Fitting a nanobody to a helical surface of an ArnR1-like protein

How do you grip a surface that is both greasy and polar? Leucines and aromatic rings favor burial, while the lysines, glutamates and glutamines among them need partners if they lose their water. That is the problem posed by this largely helical site on our target, an ArnR1-like winged helix-turn-helix domain-containing protein from the TACK group.

Here is the target sequence: MFRKISMSQRRSNIEIVAEILRIAKKGAKKTRIVYGANLNFKMLGEYLAKLEKAGLVVRSQNNGGLIKTTEKGKEYLQQFYGLKKFGVA

And here is our starting binder, a nanobody: EVQLVESGGGVVQPGRSLRLSCAASGFTISDYFMHWVRQAPGKGLEWIGNIVSDDLINYNPSLKSLVTISRDDSTNTLYLQMNSLRAEDTAIYYCARGGSPYSPGGKLFSYWGKGTLVTVSS

This is the structural model for those sequences.
């Protein structure tokens, strides 16, 4: 049919961030985010550090607790969905 | 009154770099997700990227290697750095105010500047 099987099916950073935030809306452990967003723990760690610094997620315990999307993170998600409707993401 | 004023456009040769500015007034730029959008002649709008914070800046994947977005909160100004410009980068470039955590449920782009024209021509 076409090149749907192309090895260039990588998601953009904005898509990966949106998936993490969606999964963590009501709180999620790292393992659920890894499997749900199709990541590995190293990648997730790098994303979570950036998202936490930007104020999009918080941790409910020290280093191993639930990851939860903040109100800023939920607004980020709404902007992402708006961009998808706009036809750019 | 909310205003966004783009500047820095002009005629440039292919392969050159250009930095665009967007001066914001009537609001604090860091309270909003700020966007750059462009429109080539006869084409639709193309989203370039946005800045959520100094640590989280998102780009249209097709433009990521060509552009850099930044802002200066002390001057309330958004920037777009463009490198290795090509003829297809000829467009009117707009900055736009996006959403805010303090006013959820708003439009994707609540205010627009008048734009600044970039022409890439040999």
């Amino acid at each position: 049919m076409f090149r749907k099987i192309s090895m260039s099916q990588r998601r953009s950073n904005i898509e990966i961030v949106a998936e993490i935030l969606r999964i963590a809306k009501k709180g999620a452990k790292k393992t659920r985010i890894v499997y749900g967003a199709n990541l590995n723990f190293k990648m997730l760690g790098e994303y979570l550090a950036k998202l936490e610094k930007a104020g999009l997620v918080v941790r409910s315990q020290n280093n191993g607790g639930l990851i939860k999307t903040t109100e800023k993170g939920k607004e980020y998600l709404q902007q992402f969905y708006g961009l998808k409707k706009f036809g750019v993401a | 009154e909310v205003q966004l004023v783009e500047s820095g456009g002009g005629v440039v040769q292919p392969g050159r770099s250009l930095r665009l500015s967007c001066a914001a007034s009537g609001f604090t730029i860091s309270d909003y997700f700020m966007h750059w959008v462009r429109q080539a002649p006869g084409k639709g709008l193309e989203w370039i990227g946005n800045i959520v914070s100094d640590d989280l800046i998102n780009y249209n994947p097709s433009l990521k290697s060509l552009v850099t977005i930044s802002r200066d909160d002390s001057t309330n100004t958004l920037y777009l750095q463009m490198n290795s410009l090509r003829a297809e980068d000829t467009a009117i470039y707009y900055c736009a105010r996006g959403g805010s955590p303090y006013s959820p449920g708003g439009k994707l782009f609540s205010y627009w500047g008048k734009g600044t024209l970039v022409t890439v021509s040999s």

Nothing here is measured: structures and binding outcomes alike are computed predictions. Numbering runs sequentially along each chain, without an antibody scheme. Each mutant is made from the best design so far, the template, and its substitutions are kept only if it improves on that design.

1. F109W leaves the nanobody a stronger predicted binder. In the binder's CDR3 loop, phenylalanine rests against target F86; tryptophan keeps that contact and reaches target L83 too. Next door, binder L108 gains a backbone hydrogen bond to target Q79. The broader ring probably covers this hydrophobic patch better, and the mutant becomes our template.

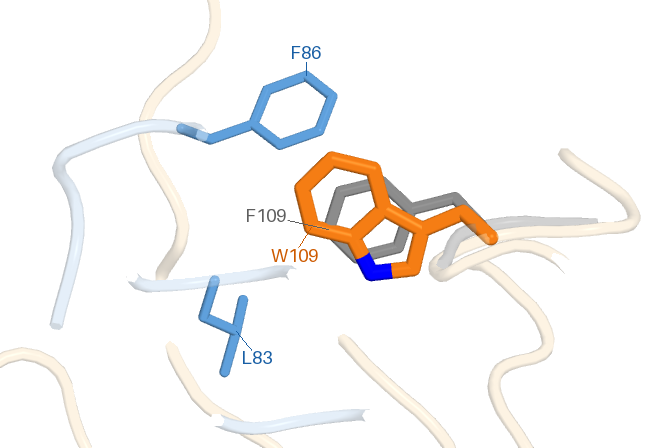
F109W beside target L83 and F86, with the old side chain gray, the new one orange and target residues blue. The close-ups each come from a single predicted structure, whose polar contacts are dashed; the discussion ignores those that don't recur across predictions.

2. The thing to know about P104S is that it is predicted to weaken the interaction. This CDR3 proline only grazes target E75, but serine finds no lasting contact, and binder H35 loses its packing against target L83. Proline's rigidity may help shape this version of the loop.

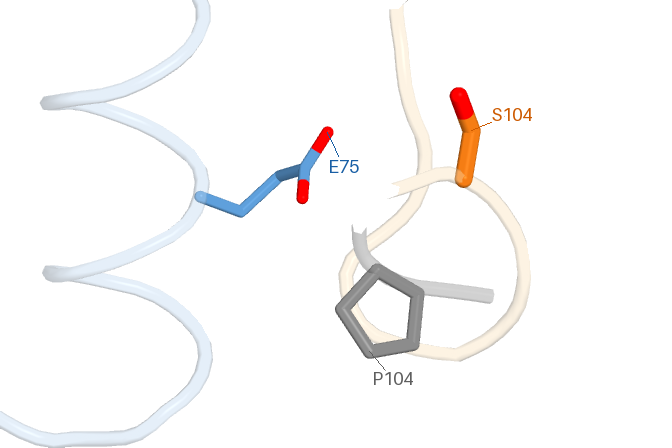
P104S beside target E75.

3. With G99Q in CDR3, binding is expected to fall far below the template's. Glycine's backbone hydrogen-bonds to target Q79, whereas the mutant cannot be placed reliably on the target. Perhaps there is too little room for a side chain.

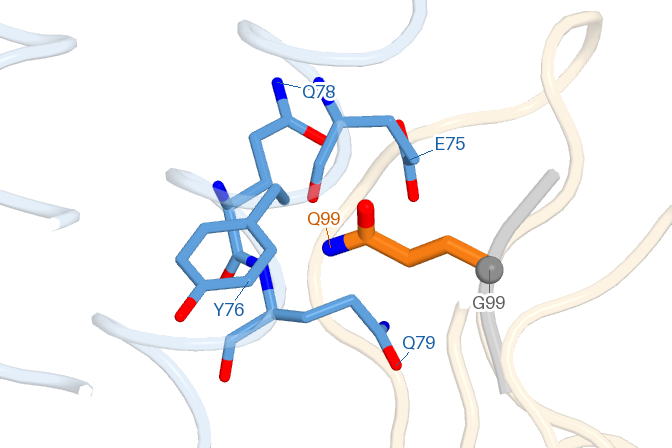
G99Q overlaid on the template's pose, with target E75, Y76, Q78 and Q79.

4. With G99A, the modelled association seems to deteriorate. Alanine merely brushes target E75 and Q79, and the backbone bonds from binder positions 99 and 108 to Q79 disappear. Binder H35 also leaves target L83, although binder P101 gains contact with target E75. Even a methyl group apparently disturbs the loop.

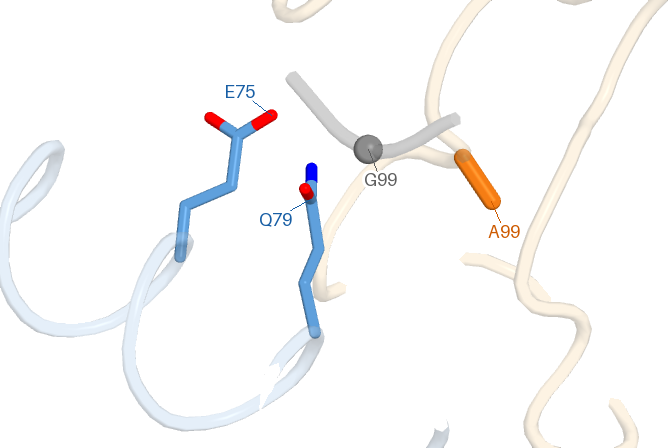
G99A beside target E75 and Q79.

5. According to the prediction, S53M, G105R and K107L together make the binder much worse at holding the target. In the template, CDR2's S53 skims target A54, while CDR3's G105 bonds through its backbone to target E75 and binder K107 grazes target Q79. No dependable pose emerges, and we cannot single out a culprit.

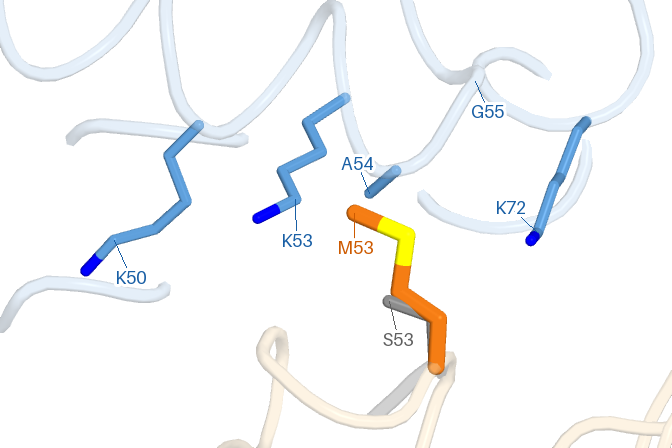
S53M overlaid on the template's pose, with target K50, K53, A54, G55 and K72.

6. G98Y leaves us with a far weaker predicted binder. Tyrosine presses against target Q79, which this CDR3 glycine hardly reaches, but the pose shifts. Binder G99 and L108 lose their backbone bonds to that glutamine, and L108 stops packing against it. The added bulk seems to displace a better arrangement.

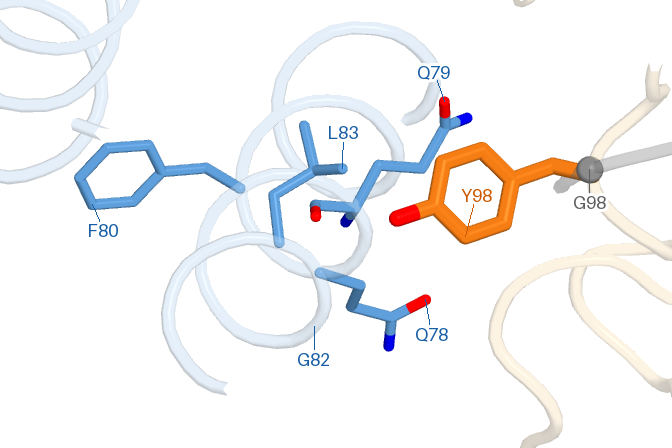
G98Y among target Q78, Q79, F80, G82 and L83.

7. The point about D55L, G105A and G106A is that together they weaken the computed interaction. In CDR2, leucine still touches target K53 but cannot make aspartate's salt bridge. Neither CDR3 alanine holds a contact, and position 105 loses its backbone bond to target E75. Binder G99 and L108 also lose their bonds to target Q79. Lost charge, altered loop shape or both could be responsible.

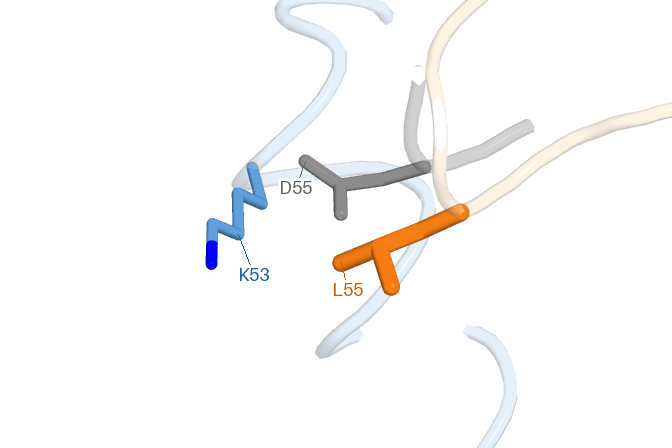
D55L beside target K53.

8. Once G106S is introduced, binding is expected to drop sharply relative to the template. This CDR3 glycine has no persistent target contact, yet the mutant lacks a credible pose. Contacts don't explain this; the loop may need a backbone conformation that favors glycine.

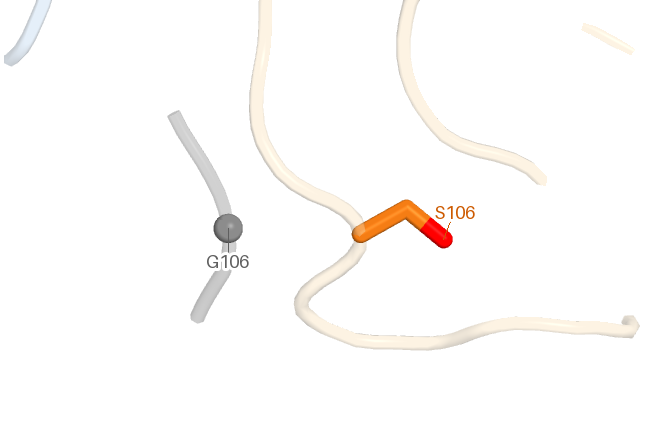
G106S, with no target residue near enough to draw.

9. With S53Y, N58V and G98L, the predicted association deteriorates badly, leaving no reliable pose. Binder S53 and G98 touch the target only lightly, but CDR2's N58 lies against target I14 and Y76 and hydrogen-bonds to the tyrosine. Valine's side chain cannot make that bond, and the other substitutions add bulk; their effects cannot be separated.

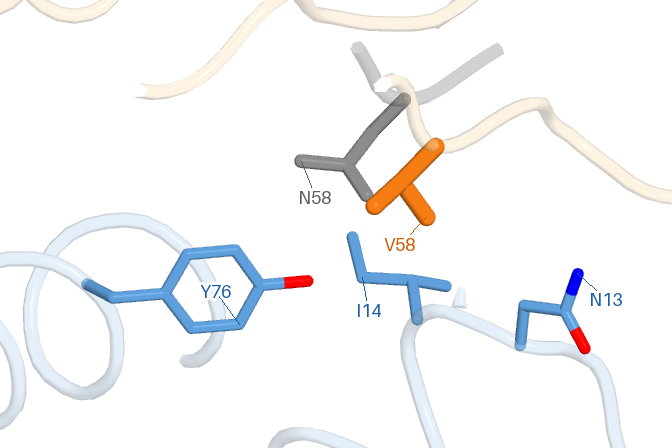
N58V beside target N13, I14 and Y76.

10. According to the prediction, L56F makes the binder better at holding the target. The CDR2 leucine meets target A54, Y76 and the target's own L56. Phenylalanine keeps these and adds target V17, K50 and L51, while binder framework residue W47 picks up target I14. The ring plausibly fills a mostly hydrophobic hollow more completely. This is our new template.

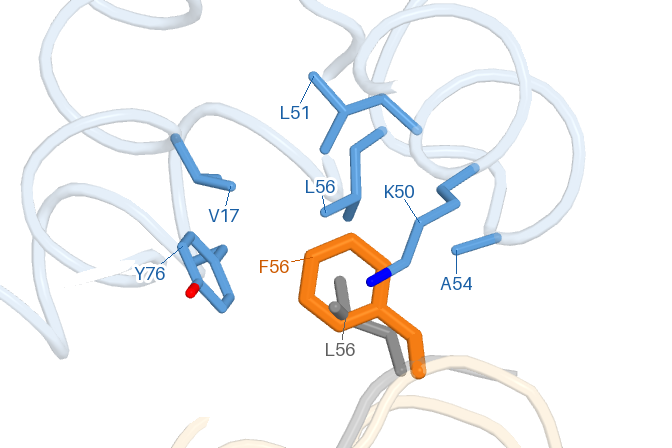
Binder L56F among target V17, K50, L51, A54, L56 and Y76.

11. S53G, G99R and G105D leave the nanobody a much weaker predicted binder. The replaced CDR3 glycines offer backbone bonds to target Q79 and E75, while binder S53 only skims target A54. The mutant has no trustworthy pose. Our earlier results make G99R a suspect, though it is not isolated here.

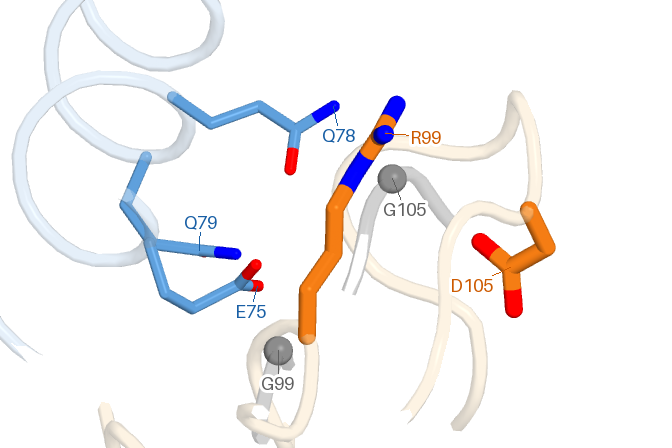
G99R and G105D with target E75, Q78 and Q79.

12. The thing to know about P104S, now on the template carrying L56F, is that it again weakens the predicted interaction. Proline's faint touch on target E75 goes, along with binder G105's backbone bond to that residue and binder W109's packing on target L83. The effect seems to travel along the loop.

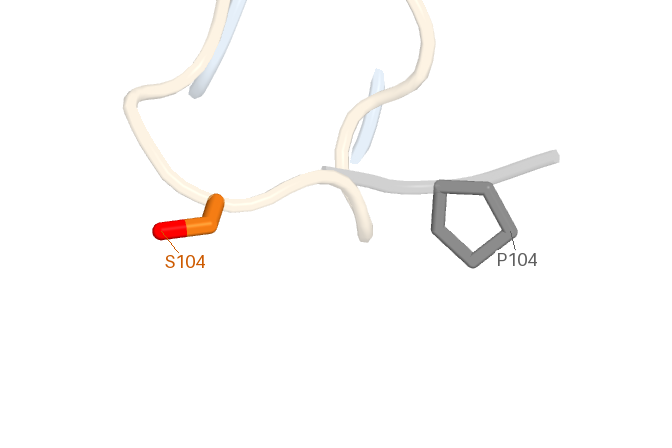
P104S, with the template overlaid on the mutant's pose and no target residue near enough to draw.

13. Once H35S, K107I and L108T are combined, binding is expected to decrease steeply. In the template, CDR1's H35 and CDR3's L108 hydrogen-bond to target Q79, which binder K107 grazes; the leucine also covers target Q79, G82, L83 and F86. The mutant cannot be placed with confidence, possibly because so much around that glutamine changes at once.

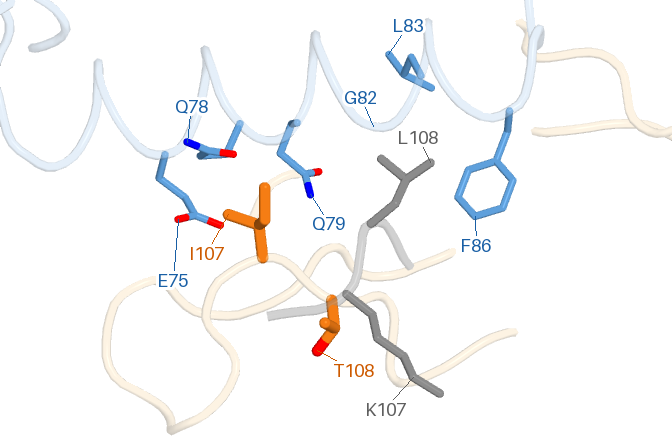
L108T and K107I overlaid on the template's pose, with target E75, Q78, Q79, G82, L83 and F86.

14. With Y102S, the modelled association seems to hold roughly level. Neither residue at this CDR3 position keeps a contact with the target, which probably explains the tolerance. The template retains its tyrosine.

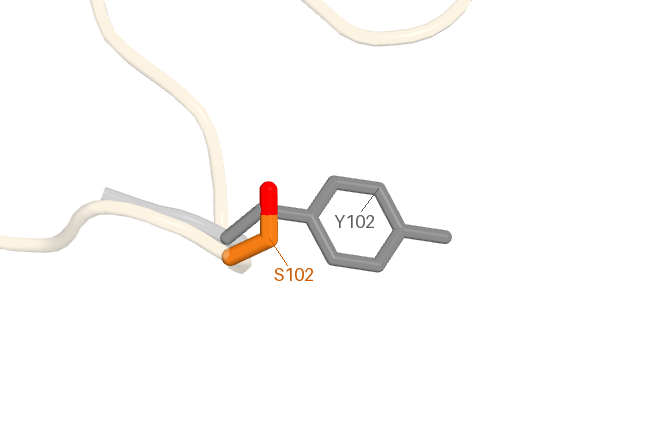
Y102S, with no target residue within drawing range.

15. According to the prediction, L108F makes the binder far worse at holding the target. Like leucine, phenylalanine lies against target Q79, G82, L83 and F86, but the backbone bond to Q79 is lost. Contacts alone hardly explain so large a drop; a rigid ring may fit this stretch of helix poorly.

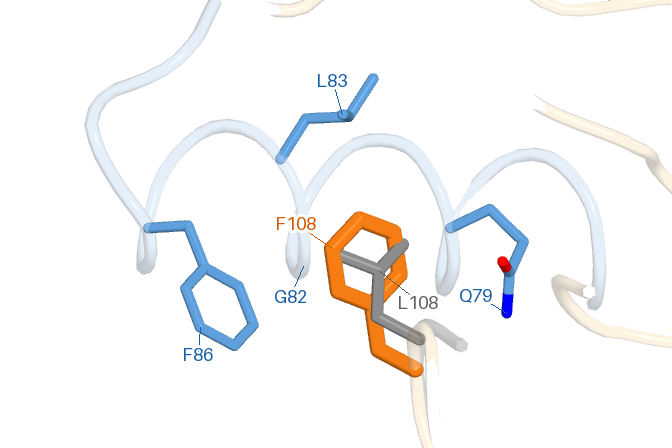
L108F beside target Q79, G82, L83 and F86.

16. P101N, P104S and G105H, all in CDR3, leave the nanobody a stronger predicted binder. Asparagine keeps proline's packing on target K72 and adds a backbone-to-backbone hydrogen bond with it. Serine now rests on target K74, and histidine preserves the backbone bond to target E75. Binder V52 gains contact with target L56 and a backbone bond to target K72, while binder D55 loses packing on target K53. A backbone bond to target Q79 passes from binder G99 to K107. Removing both prolines may let the loop resettle, but the credit belongs to the combination, since P104S alone is unfavorable. All three enter the template.

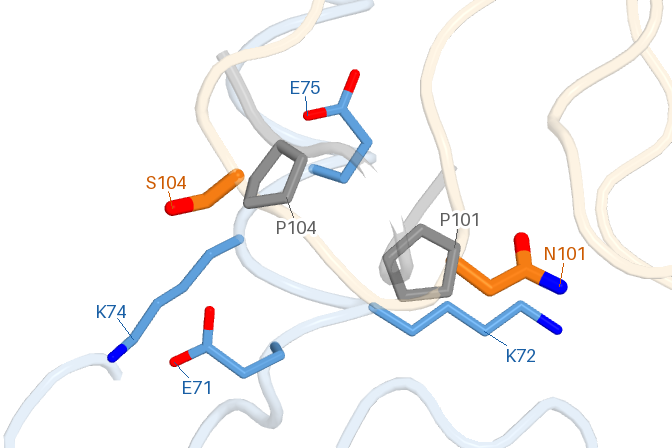
P101N and P104S with target E71, K72, K74 and E75.

17. The thing to know about L108S is that it greatly weakens the predicted interaction. Serine trades leucine's packing on target Q79, G82 and L83 for a hydrogen bond to Q79. Binder H35 and W112 gain contacts, but binder V52 and N58 lose their bonds to target K72 and Y76, respectively. A small polar group apparently cannot replace leucine's hydrophobic cover.

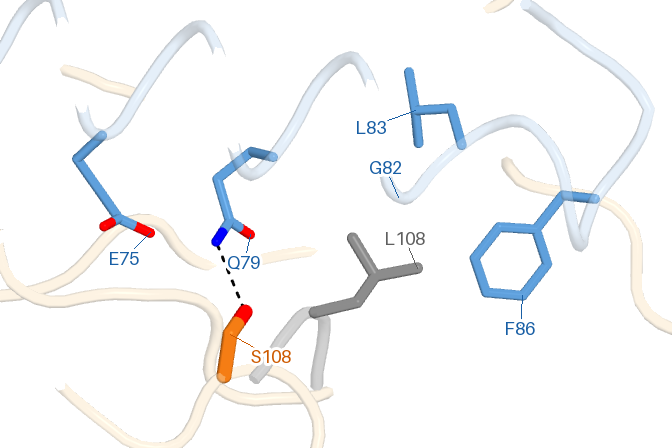
L108S beside target E75, Q79, G82, L83 and F86.

Our best design therefore carries L56F, P101N, P104S, G105H and F109W. It is predicted to bind far better than the starting nanobody, with a confidently modelled interface.

Here is its sequence: EVQLVESGGGVVQPGRSLRLSCAASGFTISDYFMHWVRQAPGKGLEWIGNIVSDDFINYNPSLKSLVTISRDDSTNTLYLQMNSLRAEDTAIYYCARGGSNYSSHGKLWSYWGKGTLVTVSS

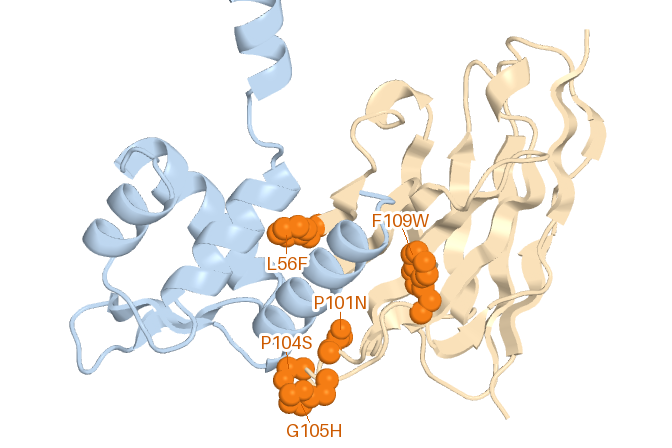
The whole final complex, with the target pale blue, the binder pale orange and side chains changed from the start as orange spheres.

So what does this target want? The predictions favor large aromatics in two places: binder F56 against target V17, L51, A54, L56 and Y76, and binder W109 against target L83 and F86. At binder position 108 they favor leucine over both phenylalanine and serine. Binder F33, L45, W47 and V52 supply further packing, although no mutant tests them.

Around that cover, the favored design keeps polar partners: binder H35 for target Q79, binder D55 for target K53 and binder N58 for target Y76, none varied alone. CDR3 offers backbone bonds to target K72, E75 and Q79, with binder N101, S104 and H105 favored as a set.

Finally, the predictions argue against making P104S on its own, and against adding side chains at binder glycines 98, 99 and 106, where a residue can matter greatly while touching very little.